# Designing a minibinder for a Cystobacter fuscus protein

The target is the transmembrane protein 131-like N-terminal domain-containing protein from Cystobacter fuscus.

Target sequence: MRRSGFVVLTCLVSAACGPAPERDAHGPADAVAQSQGKLQFDVVISPSSLDFGPQTVGTTSAPLAFTVQNNGTEAVHITFGVNPPFTPPSPRDPVLAPGDSRELKLVFSPTSVGAFSAPIYIMPMGPGGSSLFFRGELSGTGVAP

Starting minibinder: NDPEVREKAEELKNNPDFSREDIKEIAGILKERLKEAADKAKKDPEARKRYRSYLDYYLAALRILAQ

Modelled complex:
């Protein structure tokens, strides 16, 4: 089901038959390229924050995740940084193909009682070196055993 | 002085979501990535491209912080 509609779009505009100039061969290909040619680097990251809530000091939370979606036409390499008590996502430097989506999972491991708040930076880096930098928010509360 | 570094500095400086403190934190992250990537970049052309991107953004962040 997932693949049933896609195979067909090889527009064989080979009407060019030994002919004439091939300028009009741009029509179908141009239409397809035009529909996609504006998306150079388009990454969506959601949600904007993760709240781990209460977690017993000395233990590690269940994971929460940002979803990173590559809506662009180029593969992107995801670079990110986060500080304790939040543990960075794994795998460490994933690559997202065009149209791909991935969860970047984090855990919270408090070492003291109290509220914790920190940013995470998620930096998609395309082949051309341009990037959209995302600042997410992380929170959680260490509670006594 | 590098045109790519200047272009990336404008990109970072013009991001409305990032304060100067965010640029400072990003610089720290990129510095650590450079240390970790250095050996791999010697052996792998794709890792070398990533190393270059880390370096260019690191220098861009430093350029912003120097202002």
């Amino acid at each position: 089901m997932r693949r049933s509609g896609f195979v067909v779009l090889t527009c064989l505009v080979s009407a060019a038959c030994g002919p004439a100039p091939e300028r009009d061969a741009h029509g179908p290909a141009d239409a397809v390229a035009q529909s996609q040619g504006k998306l150079q680097f388009d990454v969506v990251i959601s949600p904007s924050s993760l709240d781990f809530g209460p977690q017993t000091v000395g233990t590690t939370s269940a994971p929460l995740a940002f979803t990173v979606q590559n809506n662009g036409t180029e593969a992107v390499h995801i670079t990110f940084g986060v500080n304790p008590p939040f543990t960075p996502p794994s795998p460490r430097d994933p690559v997202l193909a065009p149209g791909d989506s991935r969860e970047l999972k984090l855990v919270f491991s408090p070492t003291s009682v109290g509220a914790f708040s920190a940013p995470i930076y998620i930096m998609p880096m395309g082949p051309g070196g341009s990037s959209l930098f995302f600042r997410g928010e992380l929170s959680g509360t260490g509670v006594a055993p | 002085n590098d045109p790519e570094v200047r272009e990336k500095a404008e990109e970072l400086k013009n991001n409305p979501d990032f304060s100067r403190e965010d640029i400072k934190e990003i610089a720290g992250i990129l510095k650590e990535r450079l240390k970790e990537a250095a050996d791999k970049a010697k052996k792998d052309p794709e890792a070398r491209k990533r190393y270059r991107s880390y370096l260019d953004y690191y220098l861009a962040a430093l350029r912003i912080l120097a202002q």

All structures here are computer-generated, and their effects on binding are predicted rather than measured.

## Helices 2 and 3

The first variant, I29->K, scores far below the starting design. In helix 2 of the binder, I29 rests against the target's G81, Y121 and M123, whereas the lysine variant has no reliable placement on the target. A charged amine is probably a poor fit for this largely nonpolar patch.

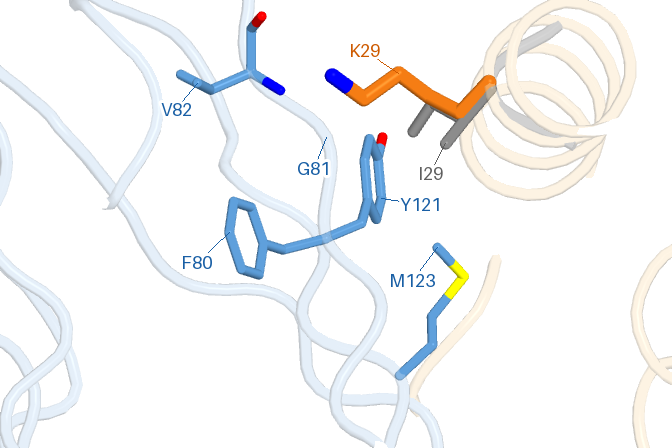
I29->K is overlaid on the earlier pose near target G81, Y121 and M123, with the old side chain gray, the new one orange and target residues blue. Only one of the repeated predictions is pictured each time, with dashes for its possible hydrogen bonds; the discussion ignores those that don't recur across predictions.

With E36->W, computed binding goes down sharply. E36, further along helix 2, forms a salt bridge with the target's R92. Tryptophan cannot supply that negative charge, which may be why the modelled complex becomes uncertain.

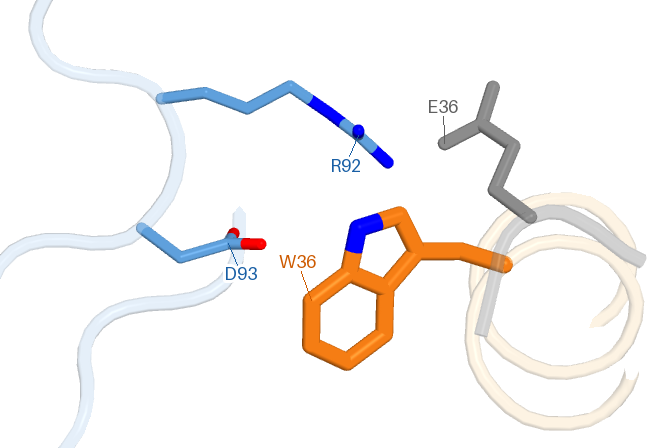
E36->W is overlaid on the earlier pose beside target R92 and D93.

In helix 3, Y54->H is expected to hurt a great deal. The tyrosine hydrogen-bonds to the target's T79 and lies against both T79 and M125; with histidine, no dependable binding arrangement emerges. The shorter, more polar side chain probably cannot do both jobs.

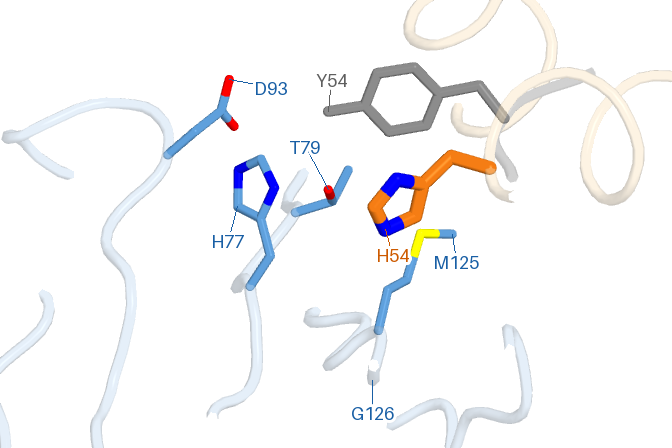
Y54->H is overlaid on the earlier pose near target H77, T79 and M125.

## Helix 1

E11->P scores well below the starting design. E11 only grazes the target's S130 and S131, yet the proline variant cannot be placed with any certainty. Proline lacks the backbone NH that helical hydrogen bonding needs, so the likely problem is a distorted helix 1.

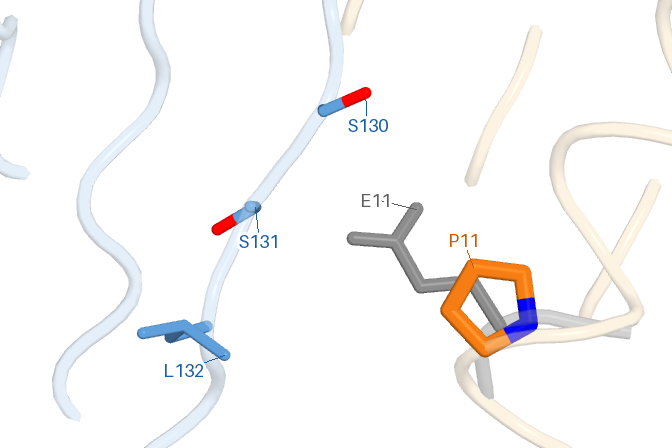
E11->P is overlaid on the earlier pose beside target S130, S131 and L132.

Computed binding also drops steeply for K8->S. The lysine just brushes the target's G129, and that contact does not explain why the serine variant's position is so uncertain. Serine's weaker preference for helices is one possibility.

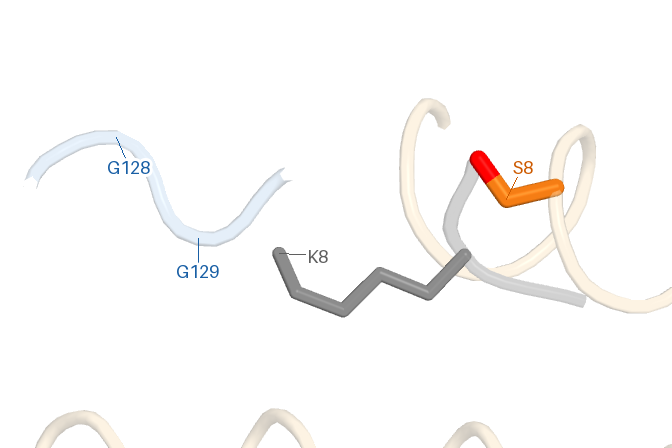
K8->S is overlaid on the earlier pose near target G128 and G129.

## Along helix 2

E25->D is expected to help. The binder's glutamate simply leans on the target's Y121, while the aspartate touches and hydrogen-bonds to both Y121 and N83. The charge is unchanged, so the gain plausibly comes from a side chain one carbon shorter putting its carboxylate in a better spot. This variant becomes the running best, and D25 is carried forward.

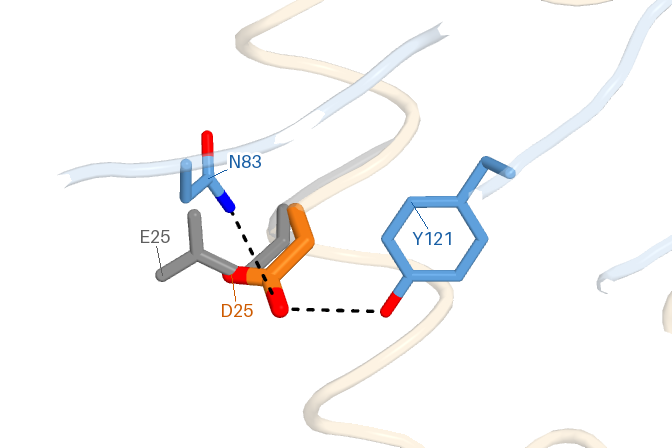
E25->D appears beside target N83 and Y121, with the old binder overlaid on the new pose.

Tried again with D25 in place, I29->K scores far below the running best. The isoleucine here contacts the target's G81 and Y121, and lysine again leaves the complex poorly defined. The apparent dislike of a positive charge at this position holds in both backgrounds.

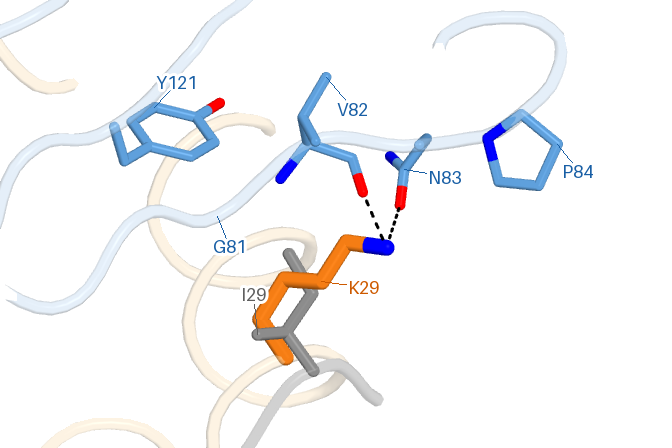
I29->K is shown near target G81, N83 and Y121.

For R33->K, computed binding goes down. Both side chains touch the target's T79, form a salt bridge with D93 and sit near the like-charged R92, but only arginine hydrogen-bonds to the backbone of F80. New contacts from binder E11 to target L132 and from binder L30 to target F133 do not compensate. Arginine's broad guanidinium group seems to offer something that charge alone does not.

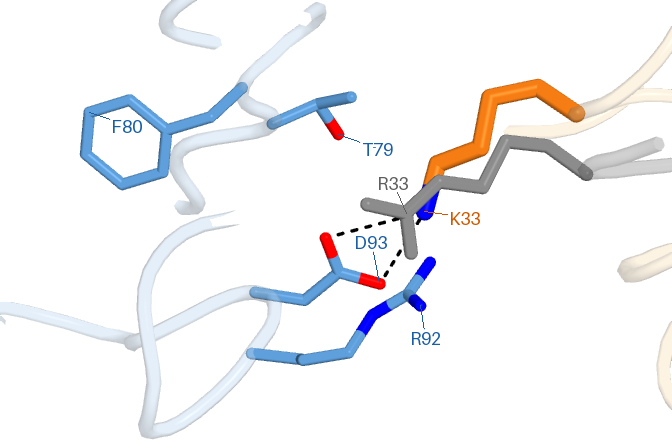
R33->K is shown among target T79, F80, R92 and D93.

L30->R is expected to hurt badly. The leucine makes only glancing contact with the target's M123, but with arginine there is no trustworthy model of the complex. L30 may mainly support the binder's own helix packing, which a long, charged side chain would disturb.

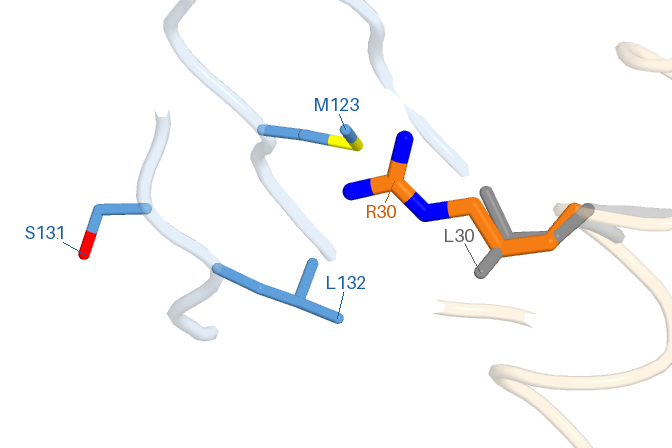
L30->R is overlaid on the earlier pose near target M123, S131 and L132.

A smaller replacement, L30->A, also scores far below the running best. Alanine keeps no consistent contact with the target, although binder E11 picks up target L132. Losing a faint touch on M123 hardly accounts for the drop. Both replacements fit the idea that position 30 needs nonpolar bulk to hold the binder in shape.

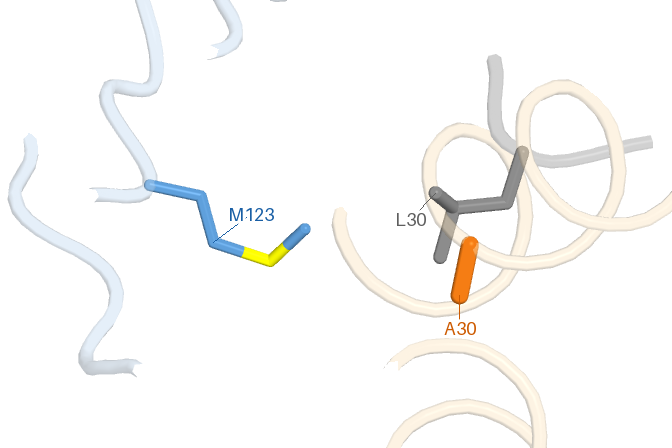
L30->A is shown near target M123.

K35->E leaves computed binding essentially unchanged. Neither side chain makes a lasting contact with the target, which is probably why even a charge reversal matters so little. The running best keeps K35.

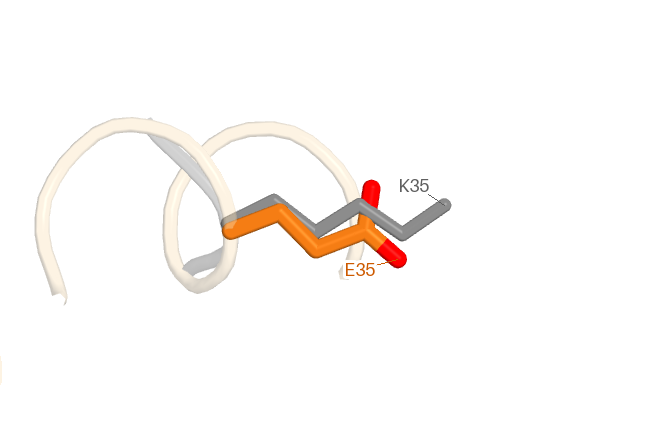
K35->E is shown with no target residue close enough to draw.

I29->Y scores below the running best. Tyrosine retains the contact with the target's G81, reaches T79 and F80, and hydrogen-bonds to the F80 backbone, but it gives up Y121. Together with the lysine variants, this suggests that a compact hydrophobic side chain against Y121 is worth more than extra reach.

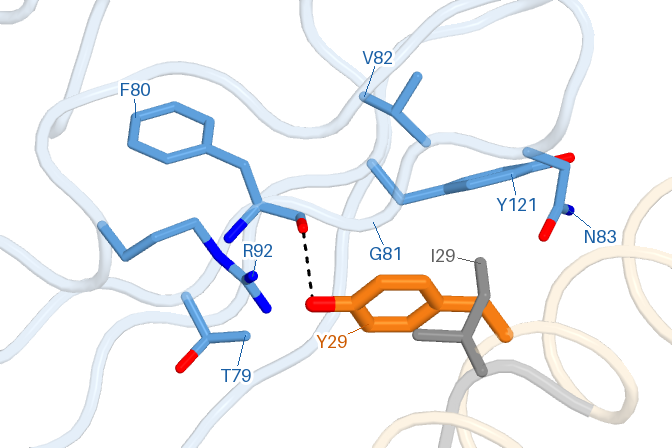
I29->Y is shown near target T79, F80, G81 and Y121.

Computed binding falls a long way with D22->Y. The binder's aspartate sits against the target's Y121 and hydrogen-bonds to it, while the tyrosine variant finds no convincing way to dock. A large neutral ring probably cannot reproduce the close fit of the small carboxylate.

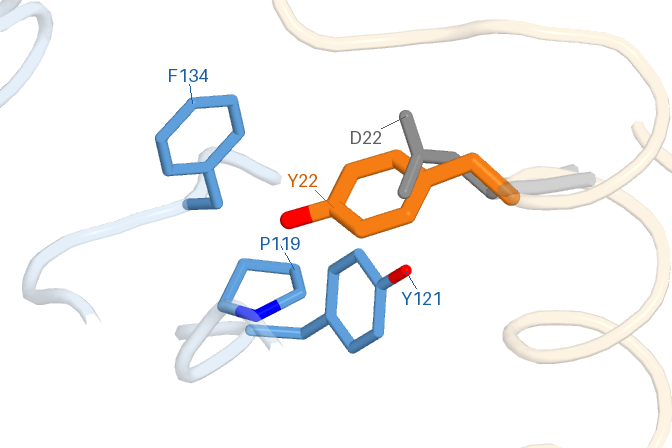
D22->Y is overlaid on the earlier pose near target P119, Y121 and F134.

## Helix 3 and the polar contacts of helix 2

Y57->S is expected to hurt severely. From helix 3, the tyrosine covers the target's M123, S130, S131 and L132 and hydrogen-bonds to the S130 backbone. With serine, the binder's placement becomes unreliable. Serine still has a hydroxyl, but the ring's surface and reach are likely what this position needs.

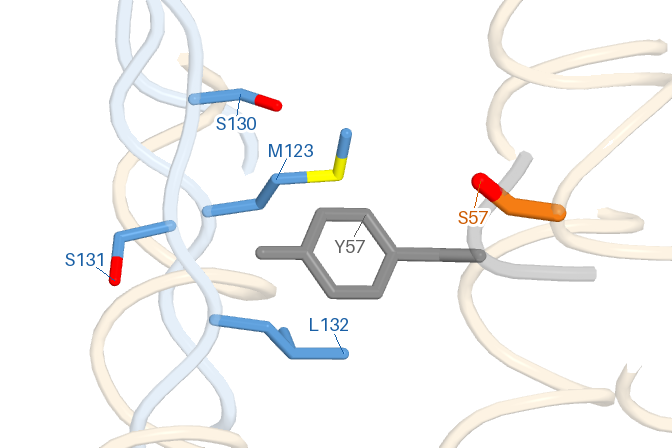
Y57->S is overlaid on the earlier pose near target M123, S130, S131 and L132.

Back in helix 2, D25->Y scores far below the running best. The aspartate's hydrogen bonds to the target's N83 and Y121 disappear, tyrosine touches only N83, and the binder shifts on the target. With aspartate ahead of both glutamate and tyrosine, this position appears to favor a short hydrogen-bond acceptor.

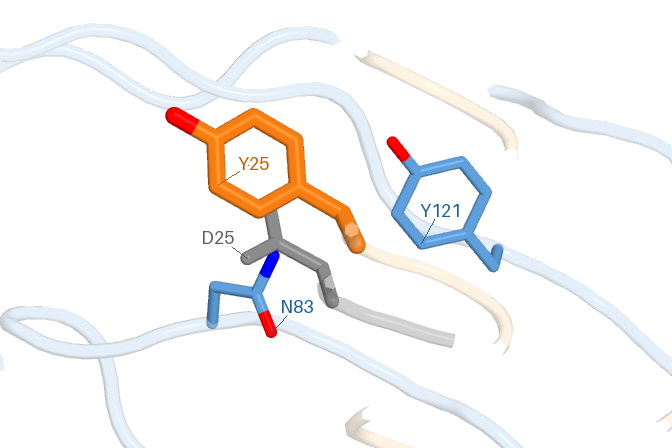
D25->Y is shown beside target N83 and Y121.

With E36->F, computed binding goes down markedly. The salt bridge to the target's R92 is lost, and phenylalanine finds no stable contact in its place. The binder moves, and its R33 now presses against the like-charged R92. As with tryptophan, an aromatic ring seems unable to stand in for the acid.

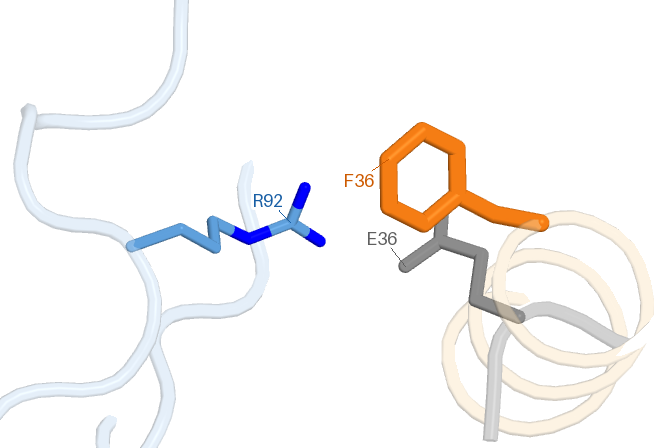
E36->F is shown near target R92.

K49->N, in helix 3, scores above the running best. Neither lysine nor asparagine contacts the target consistently, so the benefit is presumably indirect. Elsewhere, binder I26 gains target M123, binder Y54 gains target H77, and binder Y57 gains target M125 while losing S131. The helices may be settling a little differently, though the contacts do not show why. N49 is kept.

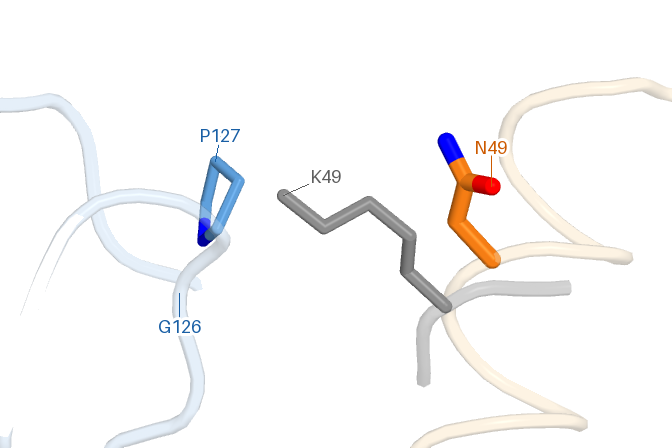
K49->N is shown near target G126 and P127.

## The whole interface

The best design overall carries E25->D/K49->N. It scores far above the starting design, and its interface is predicted with confidence.

Final minibinder: NDPEVREKAEELKNNPDFSREDIKDIAGILKERLKEAADKAKKDPEARNRYRSYLDYYLAALRILAQ

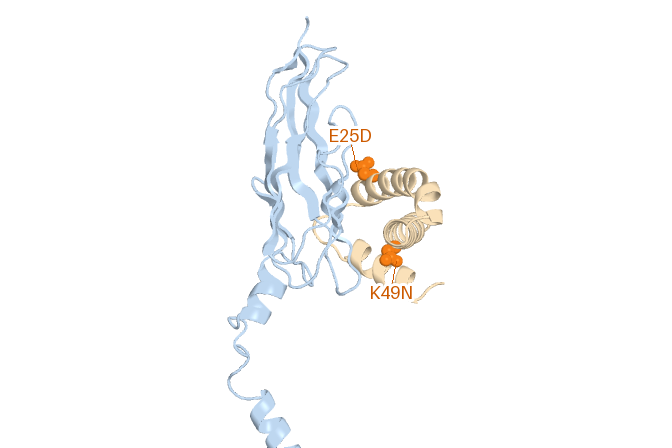
The final complex shows the target in pale blue, the binder in pale orange and the side chains that differ from the start as orange spheres.

The predictions favor a binder that surrounds the target's Y121. Short acids at binder positions 22 and 25 hydrogen-bond to it, and D22 also pairs with the target's R135. Binder F18, I26 and I29 provide nonpolar cover, with isoleucine preferred at 29 over lysine or tyrosine. Binder L12, N15 and F18 also engage the target's F133, although those positions and I26 were never varied.

In helix 3, the predictions favor tyrosines at 54 and 57, which in the final model lie across the target's H77, T79, M125 and F133. They also favor complementary charges in helix 2: arginine at 33 for the target's D93 and F80 backbone, and glutamate at 36 for its R92.

The replacements to avoid, by these predictions, are aromatic rings in place of the acids at 22, 25 and 36, smaller side chains at 54 and 57, and proline at 11. Positions with little target contact deserve care too: the models prefer lysine to serine at 8, leucine to arginine or alanine at 30, and asparagine to lysine at 49, while position 35 tolerates either charge.